The target is a bacterial enzyme, 5-nitrosalicylic acid 1,2-dioxygenase. Its binding site combines a helix and strands near the N-terminus with several loops, including a stretch near the C-terminus. The binder is an antibody Fv.

Target sequence: MMEQPVYSAQAMEAARKDEAWGSLRWLASGRIGNAEGLTLGRVLIRKGAENPRHCHPNCEELLYLMRGRLEHTLGDETYTLEAGDTLRIPKGVFHNARSTGDEDADMIVAYDSADRQFVLEQP

Starting design: VH: QVQLVQSGAEVKKPGASVKVSCKASGYTFLRDPINWVRQAPRQGLEWMGMIAPLFGKTRYAQKFKDRVTMTRDTSTSTVYMELSSLRSEDTAVYYCARSDEYVGSFETLPYWGQGTLVTVSS VL: DIVMTQTPLSLSVTPGQPASISCRSSESLDKGPGSPKLYWYLHKPGQPPQLLIYLVSYRASGVPDRFSGSGSGTDFTLKISRVEAEDVGVYYCMQGTEYPVTFGGGTKVEIK

Computed backbone of the complex, before any changes:
């Protein structure tokens, strides 16, 4: 019998972090105690806002855009995402996203580590 | 801003227990694990364990696993470290420390409480 | 448990001169993808430890660029290019690669 495999939306909402640029919910991760090999999150980037540039030295990221539009950087390149698009972010590549559509950008992010490393790009 | 405020100094006799509190503010308490680290007089730093507050999941250093209990109260954003069967060698400053999802990995500790001196003497 | 050994145990440094602190682990910290989980802290009297360097070589917010970290495998180094008065204290390395998390024994840095 699996130890408590269903994590309620209420529990996940209680751990939501609000940022100036949007919000971040971890749905599963080692950090919150409900995953051993993966991280799954839901990210909102407010219309016209952007998150800081950063990288994940230890894991790949997949980003599925459910709503909105993004201008997403990867290293020195920039890519446009529309709703329904998926972006692969290689480990160690500095990246960020700017919400450029008519509504907040709403996306699912997945990482192949329960402890995604995080390094902000230094000025 | 992020603050971790610990309970005050304590004096205990051998065999007693101590429960140190660490109250968090200025961030989303449930998202990041709180670690406990101690330093005995003229000694280095020693990690004791951690608690992930959302589900209360703990991990203890083997050295302490039979004597330490870490708990949290989500309504007050407070974690507790209780150490039982105290010995004179448990005299130390006890720190809580928080990881930050935006800095490094799970074990990266950018935020520390002020420390709580626990003195164990007969 | 992974044992972290620091050398030297103490340094007395003329202001403005460089300092170098070595940290050696009993096992390789190259045990997974990404940067090794190796960290440096400064513990000043009357203050809690301060994170300086995370994941071998990344400076924490607010840490001056005179601090740098390097290394791999079992050998890691913290360098201070020009020691200043505010740099005095005890420096600790820490590994997070395997539980329990362990610290080095510390290196006391003083100004002479």
């Amino acid at each position: 019998m699996m130890e408590q495999p269903v994590y309620s939306a209420q529990a996940m909402e209680a751990a939501r972090k609000d940022e100036a640029w949007g919000s971040l919910r971890w749905l599963a991760s080692g950090r919150i105690g409900n995953a051993e090999g993966l991280t799954l999150g839901r990210v909102l980037i407010r219309k016209g806002a952007e998150n800081p540039r950063h990288c994940h030295p230890n894991c790949e990221e997949l980003l599925y855009l459910m709503r909105g539009r993004l201008e997403h950087t990867l290293g020195d390149e920039t890519y446009t995402l529309e709703a329904g698009d998926t972006l692969r972010i290689p480990k160690g590549v500095f990246h960020n996203a700017r919400s450029t559509g008519d509504e907040d950008a709403d996306m699912i992010v997945a990482y192949d580590s329960a402890d995604r490393q995080f390094v902000l790009e230094q000025p | 801003q992020v603050q971790l405020v610990q309970s005050g100094a304590e004096v205990k006799k051998p065999g007693a227990s101590v429960k140190v509190s660490c109250k968090a503010s200025g961030y989303t308490f449930l998202r990041d694990p709180i670690n406990w680290v101690r330093q005995a007089p003229r000694q280095g730093l020693e990690w004791m364990g951690m608690i992930a507050p959302l589900f209360g999941k703990t991990r203890y250093a083997q050295k302490f696993k039979d004597r330490v209990t870490m708990t949290r109260d989500t309504s007050t954003s407070t974690v507790y470290m209780e150490l039982s069967s105290l010995r004179s060698e448990d005299t130390a400053v006890y720190y809580c420390a928080r990881s930050d999802e935006y800095v490094g990995s799970f074990e990266t500790l950018p935020y520390w409480g002020q420390g709580t001196l626990v003195t164990v003497s007969s | 448990d992974i044992v972290m050994t620091q050398t030297p145990l103490s340094l007395s440094v003329t202001p403005g001169q460089p300092a170098s602190i070595s940290c050696r682990s009993s096992e390789s910290l190259d045990k997974g993808p990404g940067s090794p989980k190796l960290y440096w802290y400064l513990h000043k009297p009357g203050q809690p430890p301060q994170l300086l360097i995370y994941l071998v070589s990344y400076r924490a917010s607010g840490v001056p660029d005179r601090f740098s970290g390097s290394g791999s495998g079992t050998d890691f180094t913290l360098k201070i290019s020009r020691v200043e008065a505010e740099d005095v204290g005890v420096y600790y390395c820490m590994q997070g690669t395997e539980y329990p998390v362990t610290f080095g024994g510390g290196t006391k840095v003083e100004i002479k």

All structures and binding effects described here come from computation, not from experiment. Antibody residues are marked HC (heavy chain) or LC (light chain) and numbered sequentially along each chain; unmarked residues belong to the target. Each variant is compared with the parent, the best design so far.

## Variant 1

Problem: HC Thr28 rests against Ala15, and HC Asp32 forms a salt bridge with target Arg31. What does HC T28S+D32S do?

Solution: Predicted binding is about the same, so the parent stays. Both contacts fade, but the HC Asp100 backbone gains a hydrogen bond to target Arg31, which may compensate.

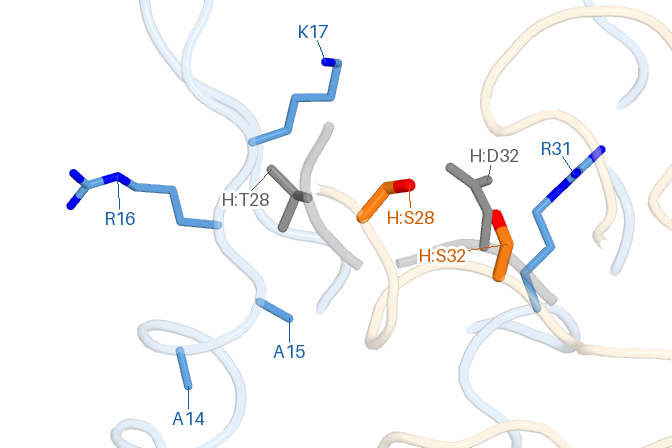
HC T28S+D32S near target Ala15 and Arg31, with old side chains gray, new ones orange and target residues blue. The close-ups each come from a single predicted structure, whose polar contacts are dashed; the description keeps to bonds found in a majority of the models.

## Variant 2

Problem: Framework residue LC Tyr54 grazes Phe118, Val119 and Leu120, while the LC Arg59 backbone hydrogen-bonds to Gln122. How does LC Y54H+R59N fare?

Solution: The pair leaves predicted binding essentially unchanged and is not kept. The histidine remains peripheral and the Gln122 bond disappears, suggesting that it contributes little.

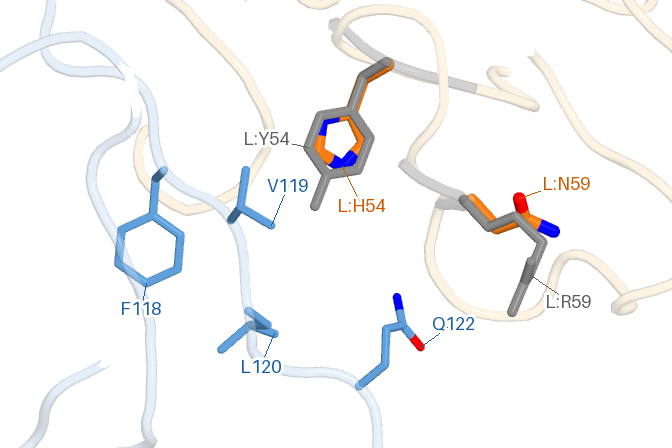
LC Y54H+R59N beside target Phe118, Val119, Leu120 and Gln122.

## Variant 3

Problem: In CDR-H3, HC Tyr102 contacts Lys17, Leu24 and Phe118 and hydrogen-bonds to Glu19. HC Phe106 lies against target Arg31 and Asp115. What follows from HC Y102S+F106I?

Solution: This variant is predicted to strengthen binding and becomes the parent. The serine hydrogen-bonds to Lys17, the isoleucine preserves the phenylalanine's contacts, and HC Glu101 gains salt bridges to Lys17 and Arg116. Smaller neighbors may let that glutamate settle in, though neither change can be credited alone.

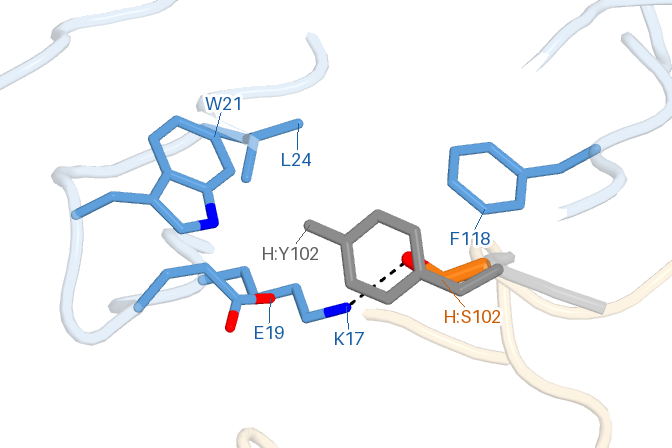
HC Y102S among target Lys17, Glu19, Leu24 and Phe118.

## Variant 4

Problem: HC Leu54 touches Ala11, Ala15 and Ile32, HC Ser105 skims the target, and the HC Ile106 backbone hydrogen-bonds to Asp115. What about HC L54V+S105A+I106P?

Solution: Binding is predicted to weaken, and the parent stands. The shorter valine reaches only Ile32, and the alanine makes little contact. Proline, which has no backbone NH, loses the Asp115 bond. Either loss could be responsible.

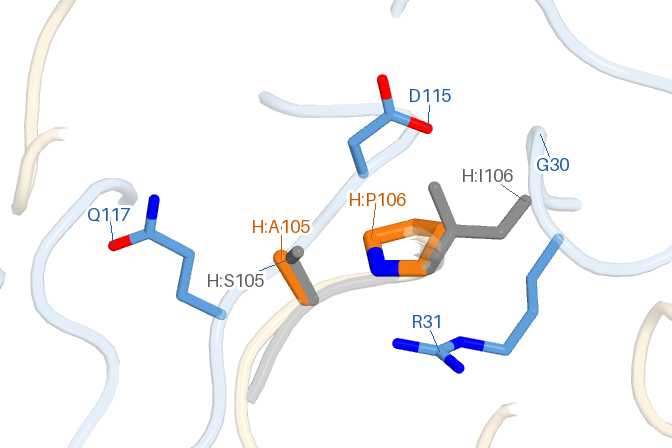
HC S105A+I106P near target Arg31, Asp115 and Gln117.

## Variant 5

Problem: HC Val103 brushes Phe118, and LC Pro33 sits against Asn58. What is the effect of HC V103S + LC P33G?

Solution: Little changes in predicted binding, and neither change is kept. Both new residues make only glancing contact, so the proline's packing appears dispensable.

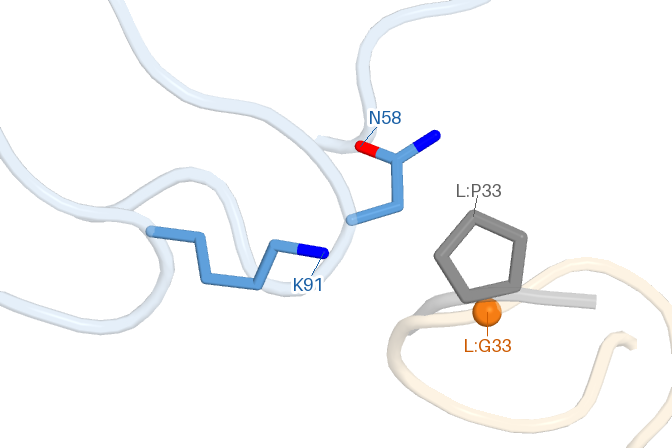
LC P33G beside target Asn58 and Lys91.

## Variant 6

Problem: HC Glu101 pairs with Lys17 and Arg116 and hydrogen-bonds to Trp26; HC Val103 just reaches Phe118. How does HC E101Y+V103W compare?

Solution: It is predicted to weaken binding and is set aside. The tyrosine lies against Trp26 without the salt bridges or hydrogen bonds, and the tryptophan hardly engages Phe118. Losing the glutamate's polar network is the likely cost.

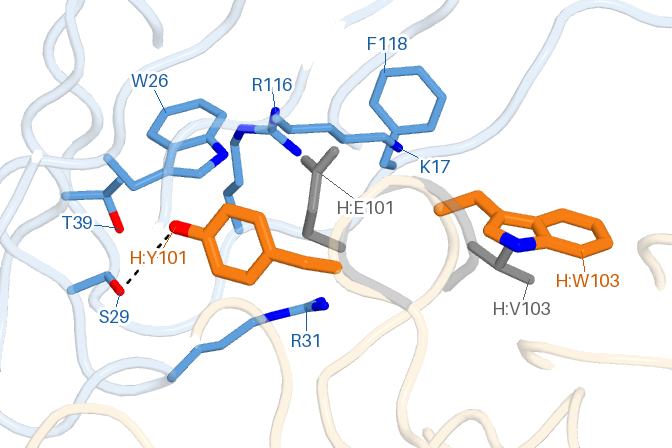
HC E101Y+V103W with target Lys17, Trp26, Arg116 and Phe118.

## Variant 7

Problem: HC Ser102 hydrogen-bonds to Lys17 and touches Phe118, while HC Ile106 meets target Arg31 and Asp115. What happens with HC S102L+I106F?

Solution: Weaker binding is predicted, so the parent remains. The leucine touches Lys17 but cannot replace the serine's hydrogen bond, and HC Glu101 loses its Lys17 salt bridge. These losses may explain the result; the phenylalanine keeps the isoleucine's contacts, leaving its share unclear.

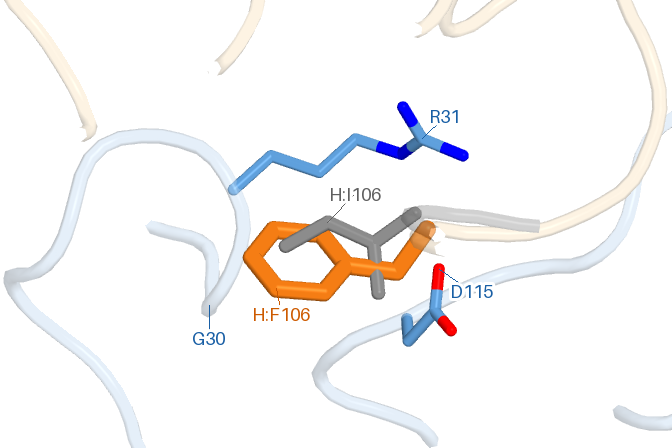
HC I106F against target Gly30, Arg31 and Asp115.

## Variant 8

Problem: LC Gly34, in CDR-L1, lightly touches Pro57, Asn58 and Gln117. What does LC G34L do?

Solution: The change is predicted to weaken binding and is dropped. Leucine gains contact with Pro57 and Lys91, but the LC Ser35 backbone loses its hydrogen bond to Gln117. The loop may need glycine's small size or flexibility to sit well.

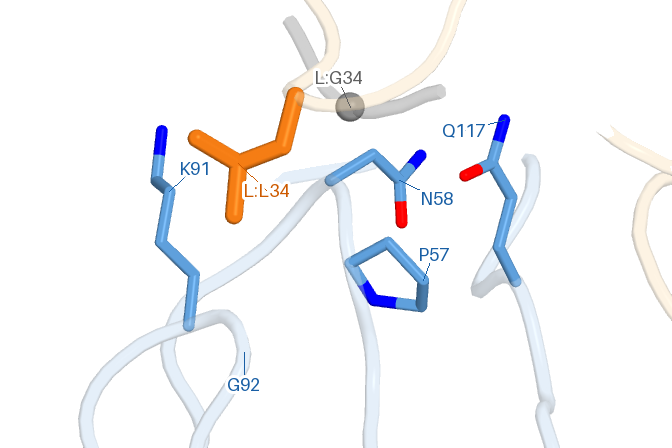
LC G34L near target Pro57, Lys91 and Gln117.

## Variant 9

Problem: HC Arg31, in CDR-H1, lies against target Lys17. How does HC R31G fare?

Solution: Binding is predicted to strengthen, and this becomes the parent. Glycine only grazes Ala15 and Ile32, so the benefit probably comes from removing a bulky positive side chain beside the positive lysine.

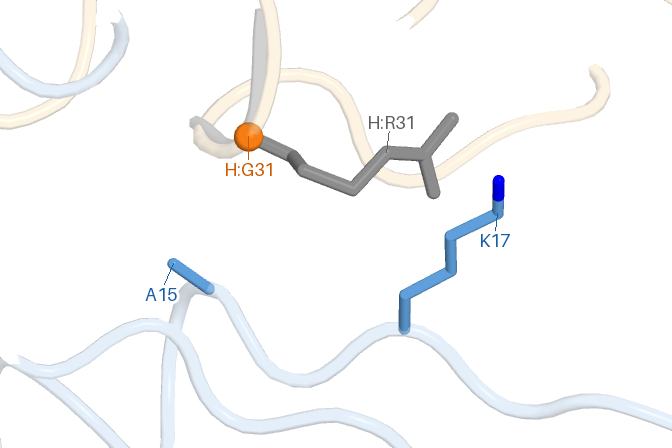
HC R31G beside target Ala15 and Lys17.

## Variant 10

Problem: LC Gly34 still skims Pro57, Asn58 and Gln117. What about LC G34W?

Solution: Tryptophan is predicted to weaken binding, so glycine stays. The ring meets Pro57 and Asn58, but LC Pro33 loses its packing, LC Ser35 its Gln117 bond and HC Asp100 a salt bridge to Lys17. Bulk here seems to displace neighboring contacts.

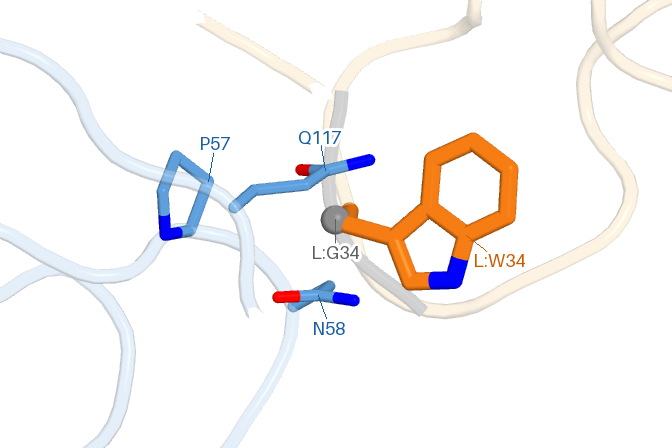
LC G34W near target Pro57, Asn58 and Gln117.

## Variant 11

Problem: HC Asp32 forms a salt bridge with target Arg31. What follows from HC D32K?

Solution: The prediction is weaker binding, and the aspartate stays. Lysine gives up the bridge and puts positive charge near Lys17, while HC Glu101 loses its Arg116 bridge. Since serine is tolerated here in variant 1, repulsion probably matters more than the missing aspartate.

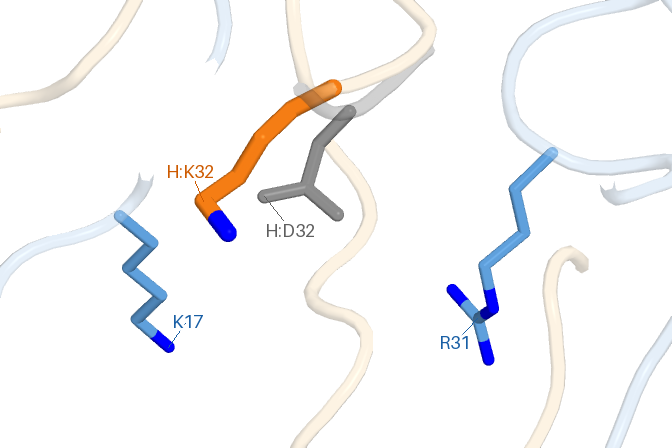
HC D32K with target Lys17 and Arg31.

## Variant 12

Problem: HC Lys57 contacts Gly33, LC Tyr58 contacts Val119, and HC Ser105 brushes target Arg31, Asp115 and Gln117. How does HC K57S+S105K + LC Y58I compare?

Solution: Together they are predicted to weaken binding greatly, and none is kept. The serine hydrogen-bonds to the Gly33 backbone, the lysine grazes Phe118, and the isoleucine still meets Val119. HC Asp100 loses its Lys17 bridge and HC Glu101 its backbone bond to Arg116, but other contacts form, leaving the size of the drop unexplained.

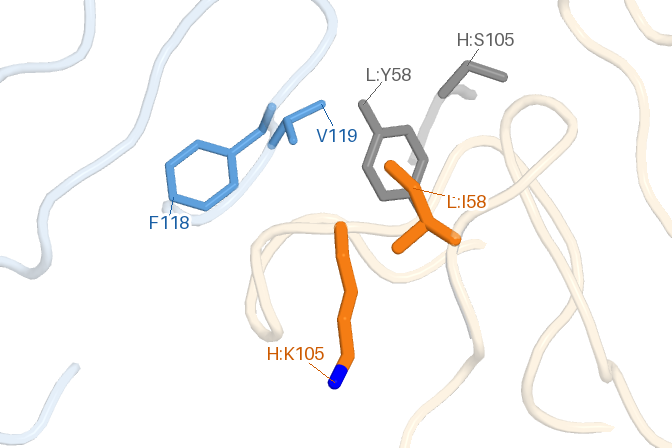
HC S105K + LC Y58I near target Phe118 and Val119, with the parent overlaid on the new pose.

## Variant 13

Problem: LC Arg59, in CDR-L2, hydrogen-bonds through its backbone to Gln122. What does LC R59H do?

Solution: Predicted binding holds about level, and the parent is retained. Histidine makes the same bond, which plausibly depends little on this side-chain swap.

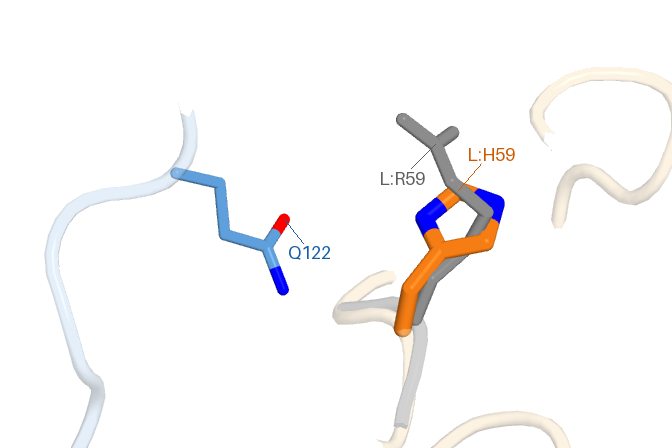
LC R59H beside target Gln122.

## Variant 14

Problem: HC Ser102 hydrogen-bonds to Lys17, the LC Ser35 backbone bonds to Gln117, and LC Lys37 pairs with Asp115. What happens with HC S102Y + LC S35L+K37N?

Solution: The combination is predicted to strengthen binding and becomes the parent. The tyrosine hydrogen-bonds to Glu19 and covers Leu24 and Phe118. The leucine adds contact with Pro57 while keeping the backbone bond, and the asparagine trades the salt bridge for a hydrogen bond to Gln117. HC Asp32 also gains a bridge to Lys17. Extra nonpolar packing may help, but the three contributions cannot be separated.

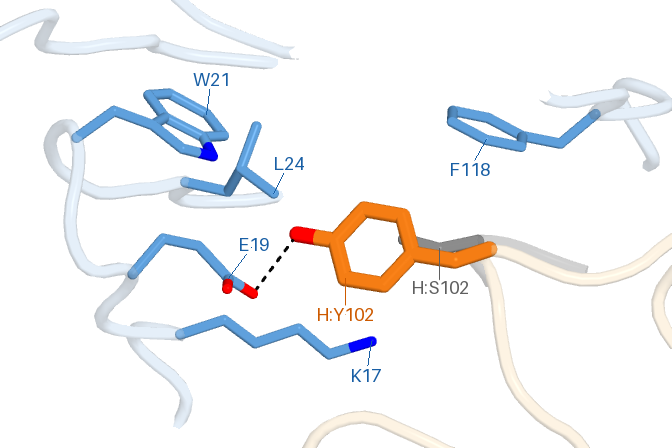
HC S102Y among target Lys17, Glu19, Leu24 and Phe118.

## Variant 15

Problem: HC Gly31 grazes target Lys17, Arg31 and Ile32; HC Ile106 rests on target Gly30, Arg31 and Asp115; LC Gly34 skims Pro57, Asn58 and Gln117. What about HC G31R+I106F + LC G34S?

Solution: Much weaker binding is predicted, so the parent stands. The arginine hydrogen-bonds to the Ala15 and Leu24 backbones, the phenylalanine keeps existing contacts, and the serine meets Asn58. However, the arginine also presses on Lys17, which loses its bridge to HC Asp32. That fits the repulsion inferred in variant 9, though the other changes may contribute.

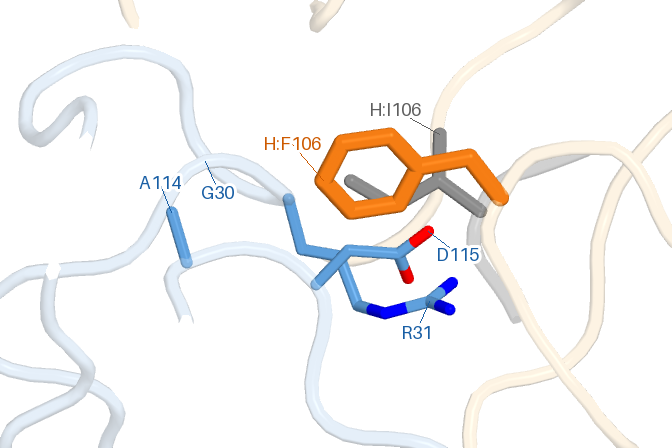
HC I106F beside target Gly30, Arg31, Ala114 and Asp115.

## Variant 16

Problem: The backbones of HC Gly104 and HC Ile106 hydrogen-bond to Phe118 and Asp115 respectively, and LC Pro33 touches Asn58. How does HC G104P+I106R + LC P33L fare?

Solution: This set is predicted to weaken binding and is not kept. Both backbone bonds survive and the arginine forms a salt bridge with Asp115, while the leucine scarcely reaches Asn58. Target Arg31, however, loses its bonds to HC Asp32 and HC Ser99, perhaps unsettled by the new positive charge beside it.

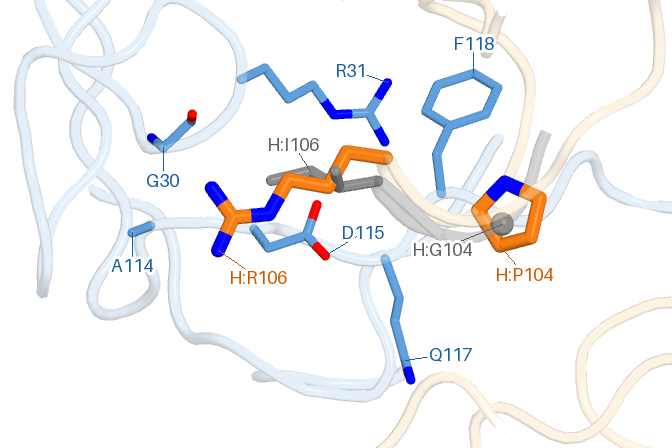
HC G104P+I106R near target Gly30, Arg31, Asp115 and Phe118.

## What the target wants

The best design is variant 14, predicted to bind far more strongly than the start, with a confidently modelled interface. It carries HC R31G+F106I + LC S35L+K37N, with HC position 102 back at its starting tyrosine.

Final design: VH: QVQLVQSGAEVKKPGASVKVSCKASGYTFLGDPINWVRQAPRQGLEWMGMIAPLFGKTRYAQKFKDRVTMTRDTSTSTVYMELSSLRSEDTAVYYCARSDEYVGSIETLPYWGQGTLVTVSS VL: DIVMTQTPLSLSVTPGQPASISCRSSESLDKGPGLPNLYWYLHKPGQPPQLLIYLVSYRASGVPDRFSGSGSGTDFTLKISRVEAEDVGVYYCMQGTEYPVTFGGGTKVEIK

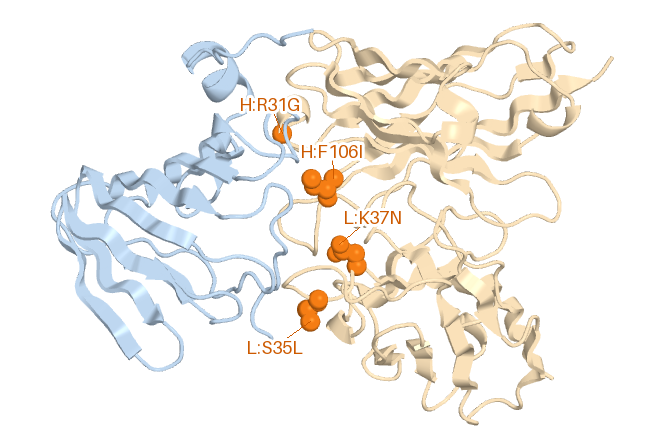
The final complex, with the target pale blue, the binder pale orange and side chains that differ from the start as orange spheres.

The predictions favor acidic side chains at HC 32 and HC 101, facing target Lys17 and Arg31, with glycine at HC 31. Beside this charged center, nonpolar HC Leu30, HC Leu54 and HC Phe55 cover the helix and Ile32. CDR-H3 supplies backbone hydrogen bonds to Asp115 and Phe118. Isoleucine appears preferred at HC 106, and both serine and tyrosine can serve at HC 102, although neither position is changed alone.

On the light chain, the predictions favor glycine at LC 34 and, as part of a combination, leucine at LC 35 against Pro57 and asparagine at LC 37 bonding to Gln117. LC 59 seems tolerant.

They disfavor positive charge near target Lys17, bulk at LC 34 and, less certainly, proline or arginine at HC 106. A new contact tends not to help when it disrupts the hydrogen bonds and salt bridges around it.